# Designing a minibinder against a GIY-YIG domain protein

The target is a bacterial GIY-YIG domain-containing protein.

Target sequence: MSYKLNFDKPLEFKPQYFKGLSGVVGIYFIFMKKKKVTYPFRDSKLIYIGMSEKKTNSIASRLSDHYNGKSSNLGLQNYQKITDLMFTYLNFSIIQSIWKYRIEDFESYLLLDFVREFGVYPICNNKTGFPELGEGYEGIVTVDWNYFN

Starting binder: QLSPEYQSYLAELKEAAANNDKEGEFEIMRRVFKAMRADPNPSREERVIVHEELMKILTPEEYKQPAEAFLQ

In silico complex, binder last:
């Protein structure tokens, strides 16, 4: 049985939209408002997939650090300077309802699925190689990547 | 499962890699990416198979260099 993962209404990548996410853990997605990356297999607005596992370093904290240039992610800083960004997120309780493994395995699943659909990691995810997933994860979740068209 | 077009590209890529023909590898990869991009929303299974076959021929770094050349 495959769970179809859908995303909520996009939010502008601005501090007023981060503060409601204090104490929220999960996966967040940063994408361009109007522009697309020409990925090898298919275009997407999506530029970054990030994770928060601790309420003391919540999605709000992570987004704020990216926004204020306090993270080590130079790619996000550069994109923020040249175009408007949006974000969306999946809180941990939603993830737990469909994913019985660790949250970092779900992040790896999403990254691998993105690579399969678009050909490489999101352009601001600074990773080498490709994520490794064990057997049994395939087909558990169907991601609506069209959300980021 | 894999269409003849992709089978042909993979065979050409194997030969180019065996001959250390880096310009040929890049051009063949360009053709693969163009073919994949021409097919809107379909063939997810085919994309997965093609990616898996490319990774048998190329290291992740050899794959990423031409793949990232398409990014803007």
């Amino acid at each position: 049985m495959s769970y179809k993962l859908n995303f909520d209404k996009p939010l502008e990548f601005k501090p007023q939209y981060f503060k409601g996410l204090s104490g929220v853990v999960g996966i967040y997605f940063i994408f361009m408002k109007k522009k697309k990356v020409t990925y090898p297999f298919r275009d997407s607005k999506l530029i970054y997939i990030g994770m928060s596992e601790k309420k003391t370093n919540s999605i709000a904290s992570r987004l704020s650090d990216h926004y204020n240039g306090k993270s080590s992610n130079l790619g996000l800083q550069n994109y923020q300077k040249i175009t408007d960004l949006m974000f969306t997120y999946l809180n941990f309780s939603i993830i737990q309802s469909i994913w019985k493994y660790r949250i970092e395995d779900f992040e790896s699943y999403l990254l691998l699925d993105f690579v399969r659909e678009f050909g490489v990691y999101p352009i601001c995810n600074n990773k080498t190689g490709f994520p490794e997933l064990g057997e049994g994860y395939e087909g558990i979740v169907t991601v609506d990547w069209n959300y980021f068209n | 499962q894999l269409s003849p077009e992709y089978q042909s590209y993979l065979a050409e890529l194997k030969e180019a890699a065996a001959n250390n023909d880096k310009e040929g590898e890049f051009e063949i990869m360009r053709r693969v990416f163009k073919a994949m991009r021409a097919d809107p929303n379909p063939s997810r299974e085919e994309r997965v198979i093609v990616h898996e076959e490319l990774m048998k021929i190329l290291t992740p770094e050899e794959y990423k260099q031409p793949a990232e050349a398409f990014l803007q």

All structures and effects on binding described here are computed, not measured.

1. The first mutant combines R37H in the binder's helix 2, R44Q and V48I in helix 3, and P60S in helix 4, and is predicted to weaken binding. Neither it nor the starting design can be placed reliably on the target, so contacts offer no explanation.

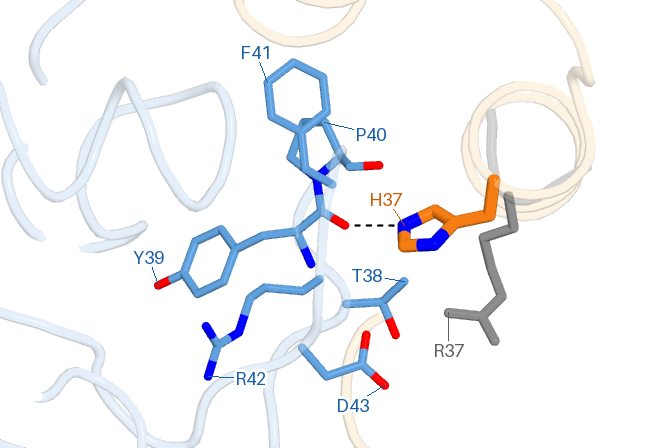
R37H near target T38, Y39, P40, F41, R42 and D43, with the old binder overlaid on the new pose (old side chain gray, new orange, target residues blue). These views use one predicted model apiece and draw its polar contacts as dashes; the text follows the consensus of the predictions, so the two can differ.

2. F70Y and L71K, at the end of helix 4, are expected to reduce affinity relative to the start. Both make a hydrophobic stretch more polar, but the binding mode is too uncertain to say whether that is the cause.

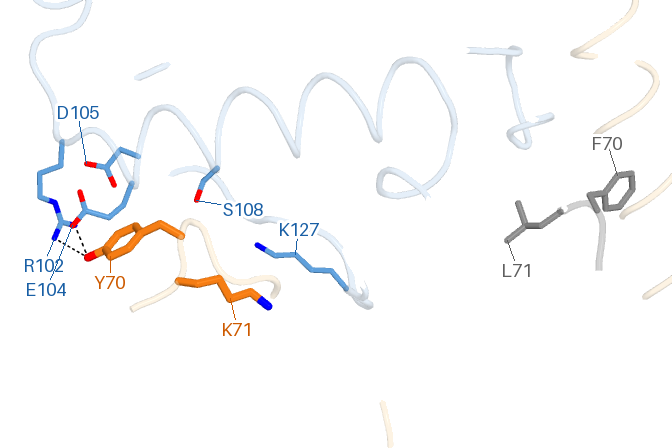
L71K and F70Y with target R102, E104, D105, S108 and K127, overlaid on the new pose.

3. Together, M36L, R44K, P60F and F70H are predicted to be deleterious. The swaps span helices 2 to 4, and without a trustworthy complex none can be singled out.

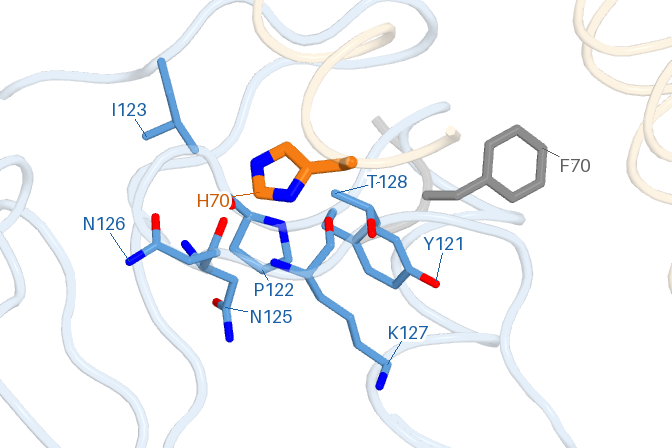
F70H with target Y121, P122, I123 and N125 to T128, overlaid on the new pose.

4. F70P alone is predicted to weaken binding. Proline removes an aromatic ring and a backbone hydrogen-bond donor, so it may fray helix 4, although there are no dependable contacts to consult.

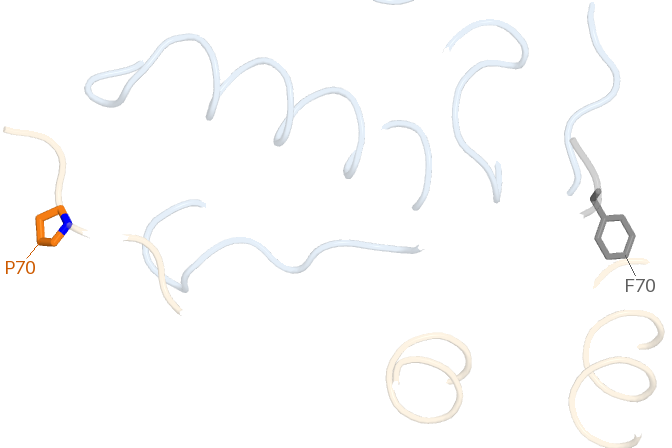
F70P overlaid on the new pose, with no target residue near enough to draw.

5. With R37T in helix 2 and Y63T, A67I and F70Y in helix 4, affinity is expected to fall. The binder's position is again unresolved, leaving the cause open.

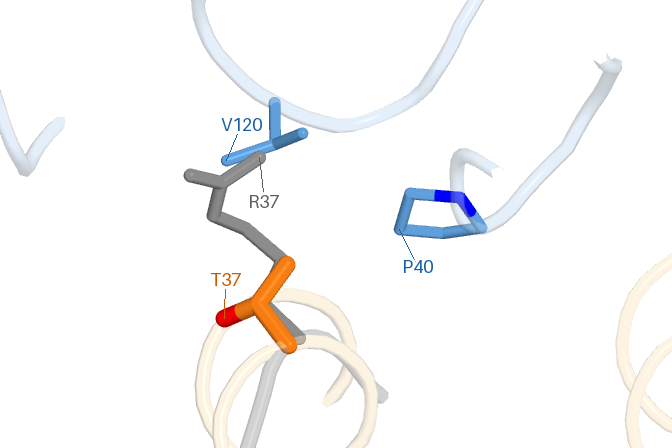
R37T with target P40 and V120, overlaid on the new pose.

6. Pairing R47V in helix 3 with A67Q in helix 4 is predicted to be deleterious. One swap removes a charge and the other adds a polar group, but no clear binding mode emerges. The start remains the best design so far.

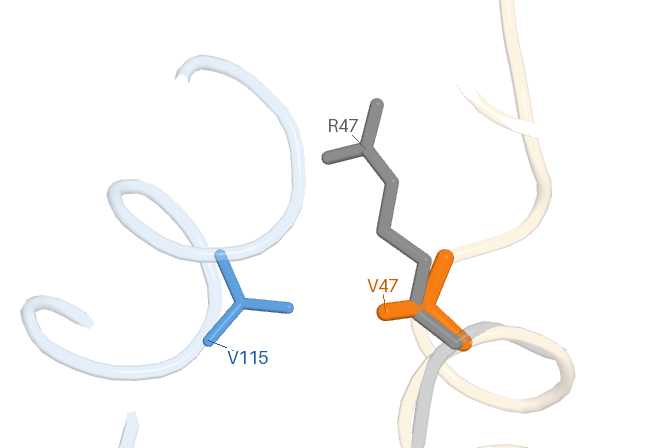
R47V with target V115, overlaid on the new pose.

7. L71M, near the binder's C terminus, is predicted to strengthen binding greatly. The complex is now well defined, with M71 resting against target Y39, P40 and V120. Methionine is hydrophobic like leucine, but longer and unbranched, which may let it fit this loop surface better. This mutant becomes the best design so far.

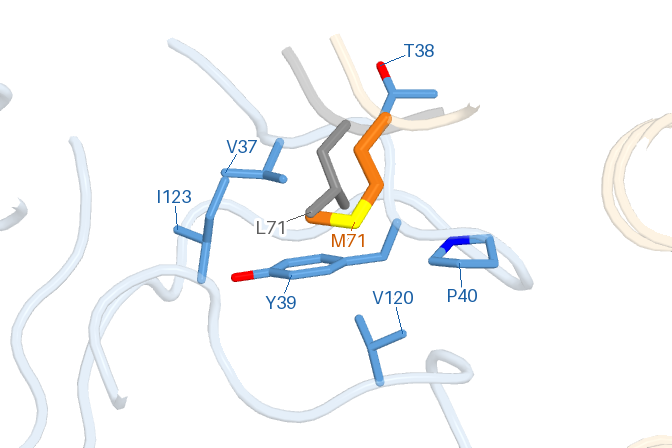
L71M with target V37, T38, Y39, P40, V120 and I123.

8. On that background, F33L and M36A in helix 2 plus R47L and M55H in helix 3 are expected to reduce affinity sharply. Beforehand, binder F33, M36 and R47 surround target F41. F33 also touches target P40, R47 forms a salt bridge with target E117, and M55 lies against target F130. The mutant has no reliable placement, plausibly because it disturbs both hydrophobic packing and a charge pair, though each swap's share is unknown.

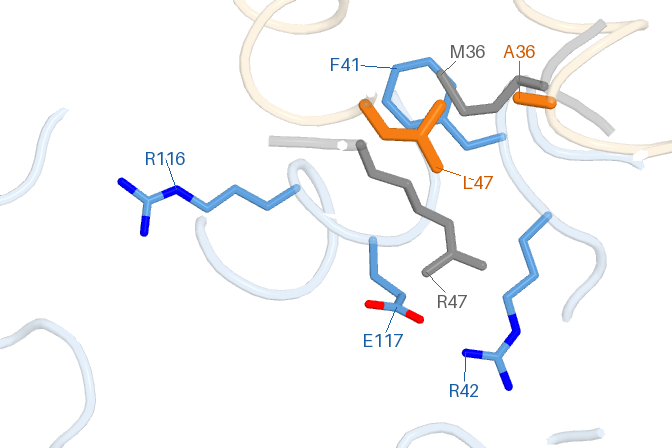
R47L and M36A with target F41, R42, R116 and E117, overlaid on the earlier pose.

9. The neighbouring helix 3 swaps H51F and E52D are predicted to be beneficial. Binder H51 touches target F41 and V115, while F51 keeps those and also reaches target R116 and F130. Binder E52 has no consistent partner, whereas the shorter D52 forms a salt bridge with target R116. A close approach between the positive charges of binder R44 and target R116 also disappears. Better filling of a hydrophobic patch and better charge pairing could each contribute, and both swaps are carried forward.

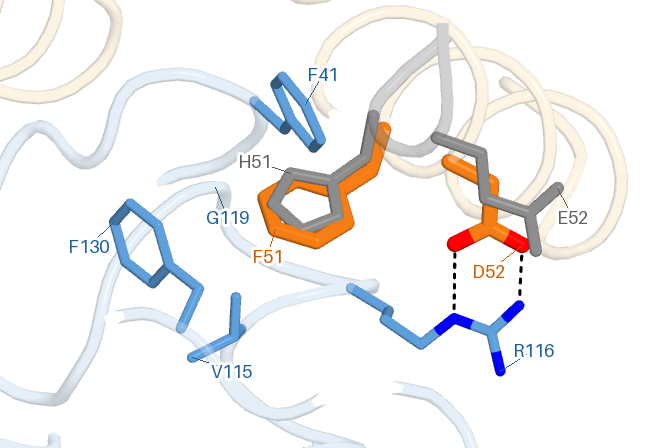
H51F and E52D with target F41, V115, R116, G119 and F130.

10. R44H and V48A, early in helix 3, are expected to enhance affinity. Binder R44 makes salt bridges with D113 and E117 on a target helix, and H44 replaces these with hydrogen bonds and packing against the same residues. Binder A48 touches target R116 as valine did, and binder R47 gains contact with target R42. Smaller side chains may let the helices sit together more comfortably, but their effects are not separated. Both join the best design so far.

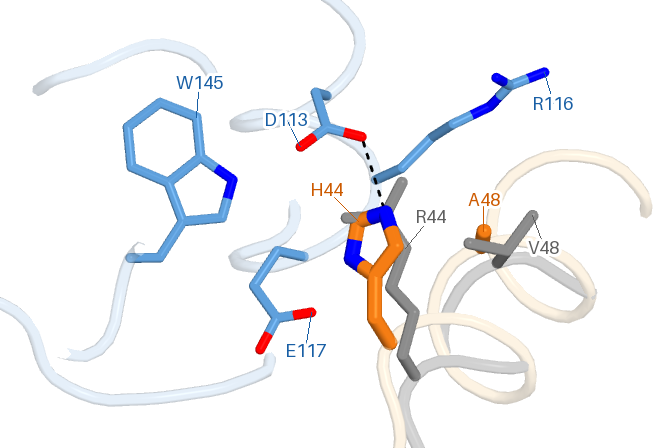
R44H and V48A with target D113, R116, E117 and W145.

11. The mutant with R30F and F33W in helix 2, P42M in the following loop and V50I in helix 3 is predicted to strengthen binding. Of these positions, only 33 consistently touches the target, with tryptophan covering target P40 and F41 as phenylalanine did. Binder L54 also comes into contact with target F41. The larger ring is a tempting explanation, but the other swaps could help by adjusting the binder's own packing. All four are kept.

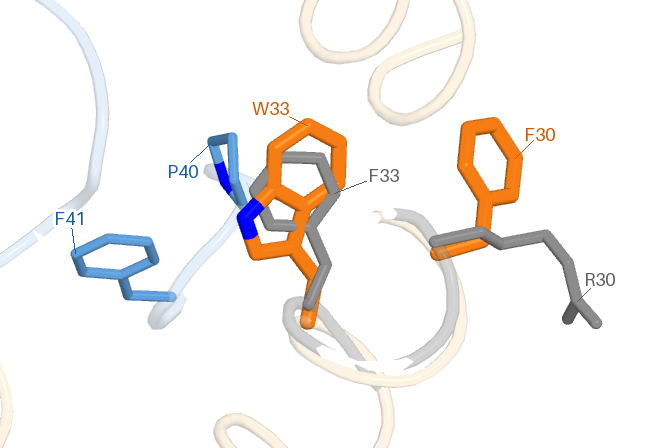
F33W and R30F with target P40 and F41.

12. Combining H44Y, R47A, F51Y and F70Y is predicted to be strongly deleterious. In the best design so far, H44 hydrogen-bonds to target D113 and E117, R47 pairs with target E117, F51 sits among target F41, V115, R116 and F130, and F70 touches target P40. The mutant no longer adopts a convincing bound position. Losing the salt bridge, adding bulk at 44 and bringing hydroxyls into nonpolar contacts are all possible causes.

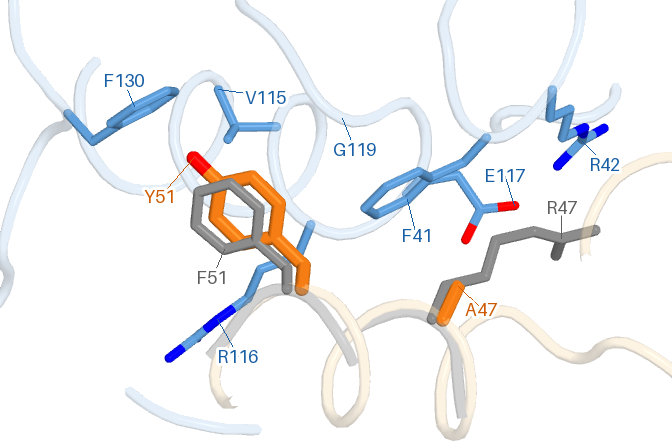
F51Y and R47A with target F41, R42, V115, R116, E117, G119 and F130, overlaid on the earlier pose.

13. For M36Y, A48G, D52L and Y63H together, a large drop in affinity is expected. Before the swaps, binder M36 touches target F41, A48 and D52 engage target R116, and Y63 lies against target G119 and F130 while hydrogen-bonding to the G119 backbone. Afterwards the complex is too uncertain to read. Leucine cannot keep the D52 salt bridge, glycine tends to destabilize helices, and histidine has less reach than tyrosine, so several losses may add up.

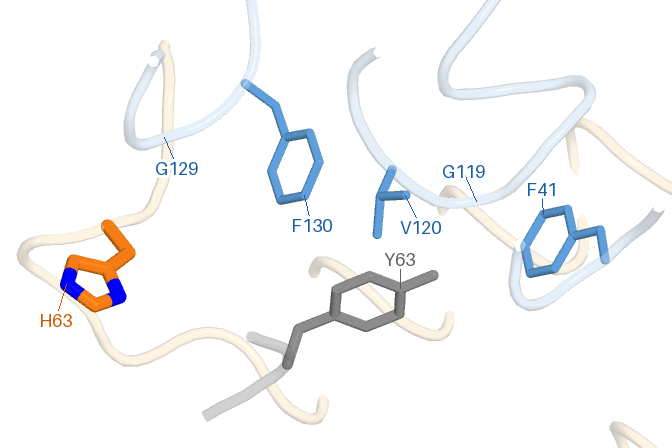
Y63H with target F41, G119, V120, G129 and F130, overlaid on the earlier pose.

14. F51T by itself is predicted to weaken binding. Threonine still touches target V115 and R116 but loses target F41 and F130. Elsewhere, binder R37 stops packing against target P40, and binder L54 against target F41. New packing of binder H44 against target D113, and more distance between binder R47 and target R42, evidently do not compensate. Position 51 seems to need a ring that spans the patch, which phenylalanine does more fully than threonine or the original histidine.

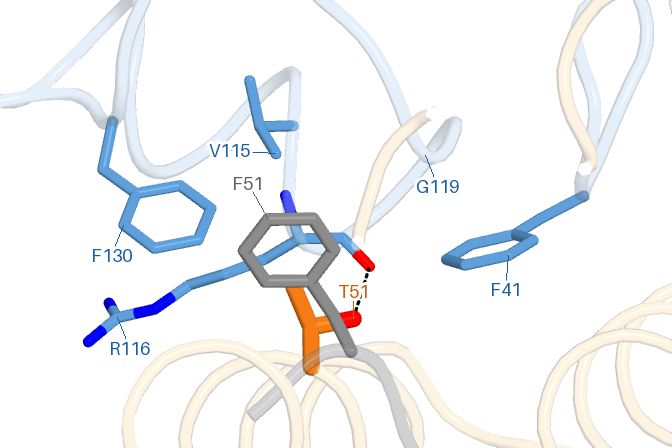
F51T with target F41, V115, R116, G119 and F130.

15. The charge reversal R47E is expected to reduce affinity severely. Binder R47 lies along target F41 and forms a salt bridge with target E117, despite the positive charge of target R42 nearby. With glutamate, the binder has no dependable placement. Pairing with E117 probably matters more than avoiding R42, which also fits the predicted losses in the combinations carrying valine, leucine or alanine here.

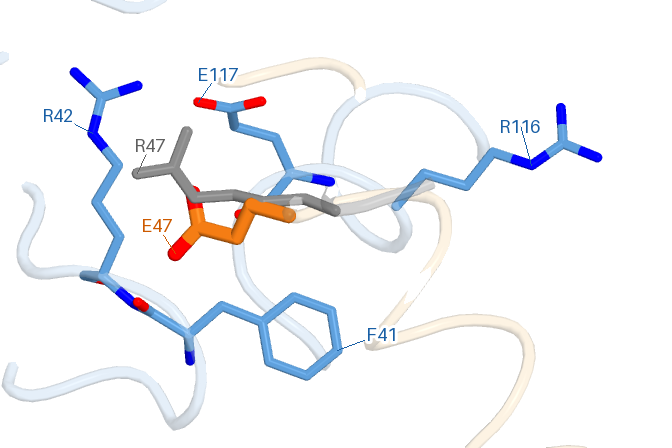
R47E with target F41, R42, R116 and E117, overlaid on the earlier pose.

16. R37M, in helix 2, is predicted to weaken binding greatly. Binder R37 runs across target T38, P40 and F41, hydrogen-bonds to the backbone of target Y39 and forms a salt bridge with target D43. Methionine offers a long, flexible chain but cannot replace those polar bonds, and the binding mode becomes uncertain. This suggests that the charged head of arginine helps fix the binder on this loop.

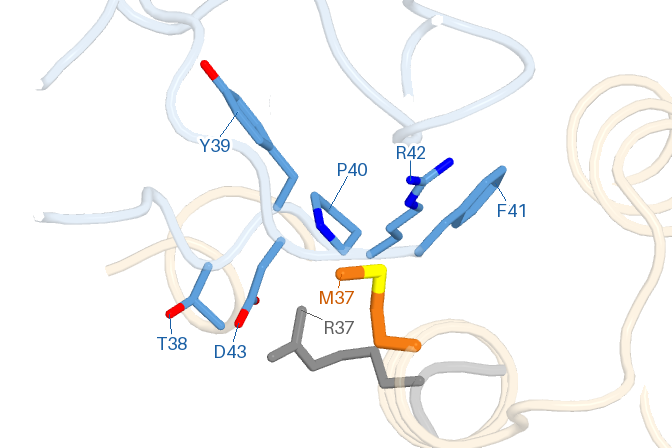
R37M with target T38, Y39, P40, F41, R42 and D43, overlaid on the earlier pose.

The best design overall is mutant 11, which carries R30F, F33W, P42M, R44H, V48A, V50I, H51F, E52D and L71M. It has a well-defined modelled interface and is predicted to bind far better than the start.

Final binder: QLSPEYQSYLAELKEAAANNDKEGEFEIMFRVWKAMRADPNMSHEERAIIFDELMKILTPEEYKQPAEAFMQ

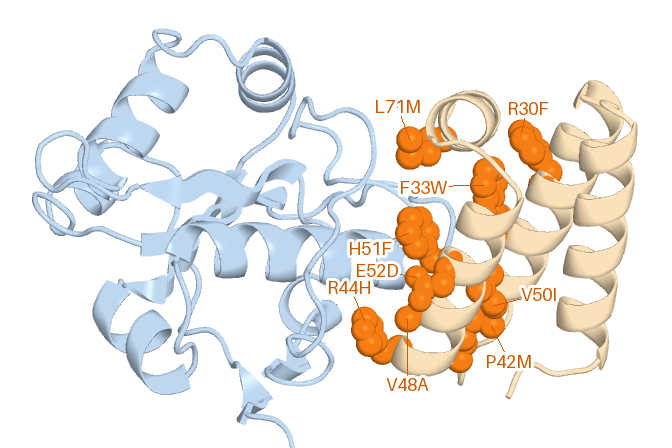
The whole final complex, with the target pale blue, the binder pale orange and side chains that differ from the start as orange spheres.

The predictions favor a binder that covers the target's hydrophobic loop residues. Binder W33, M36, F51 and L54 gather around target F41, while W33, F70 and M71 meet target P40, and F51, M55, P60 and Y63 meet target F130. Single swaps give the clearest support to flexible methionine over leucine at 71, and to phenylalanine over a small polar residue at 51.

Around this core, they favor arginine at binder position 37, for target D43 and the Y39 backbone, and at 47, for target E117. Histidine at 44 facing target D113 and E117, alanine at 48 and aspartate at 52 facing target R116, and tryptophan at 33 are also favored, though only as parts of combinations. The changes to avoid are removing or reversing the charge of either arginine, shrinking residue 51 and, less certainly, trimming the hydrophobic contacts or making them more polar.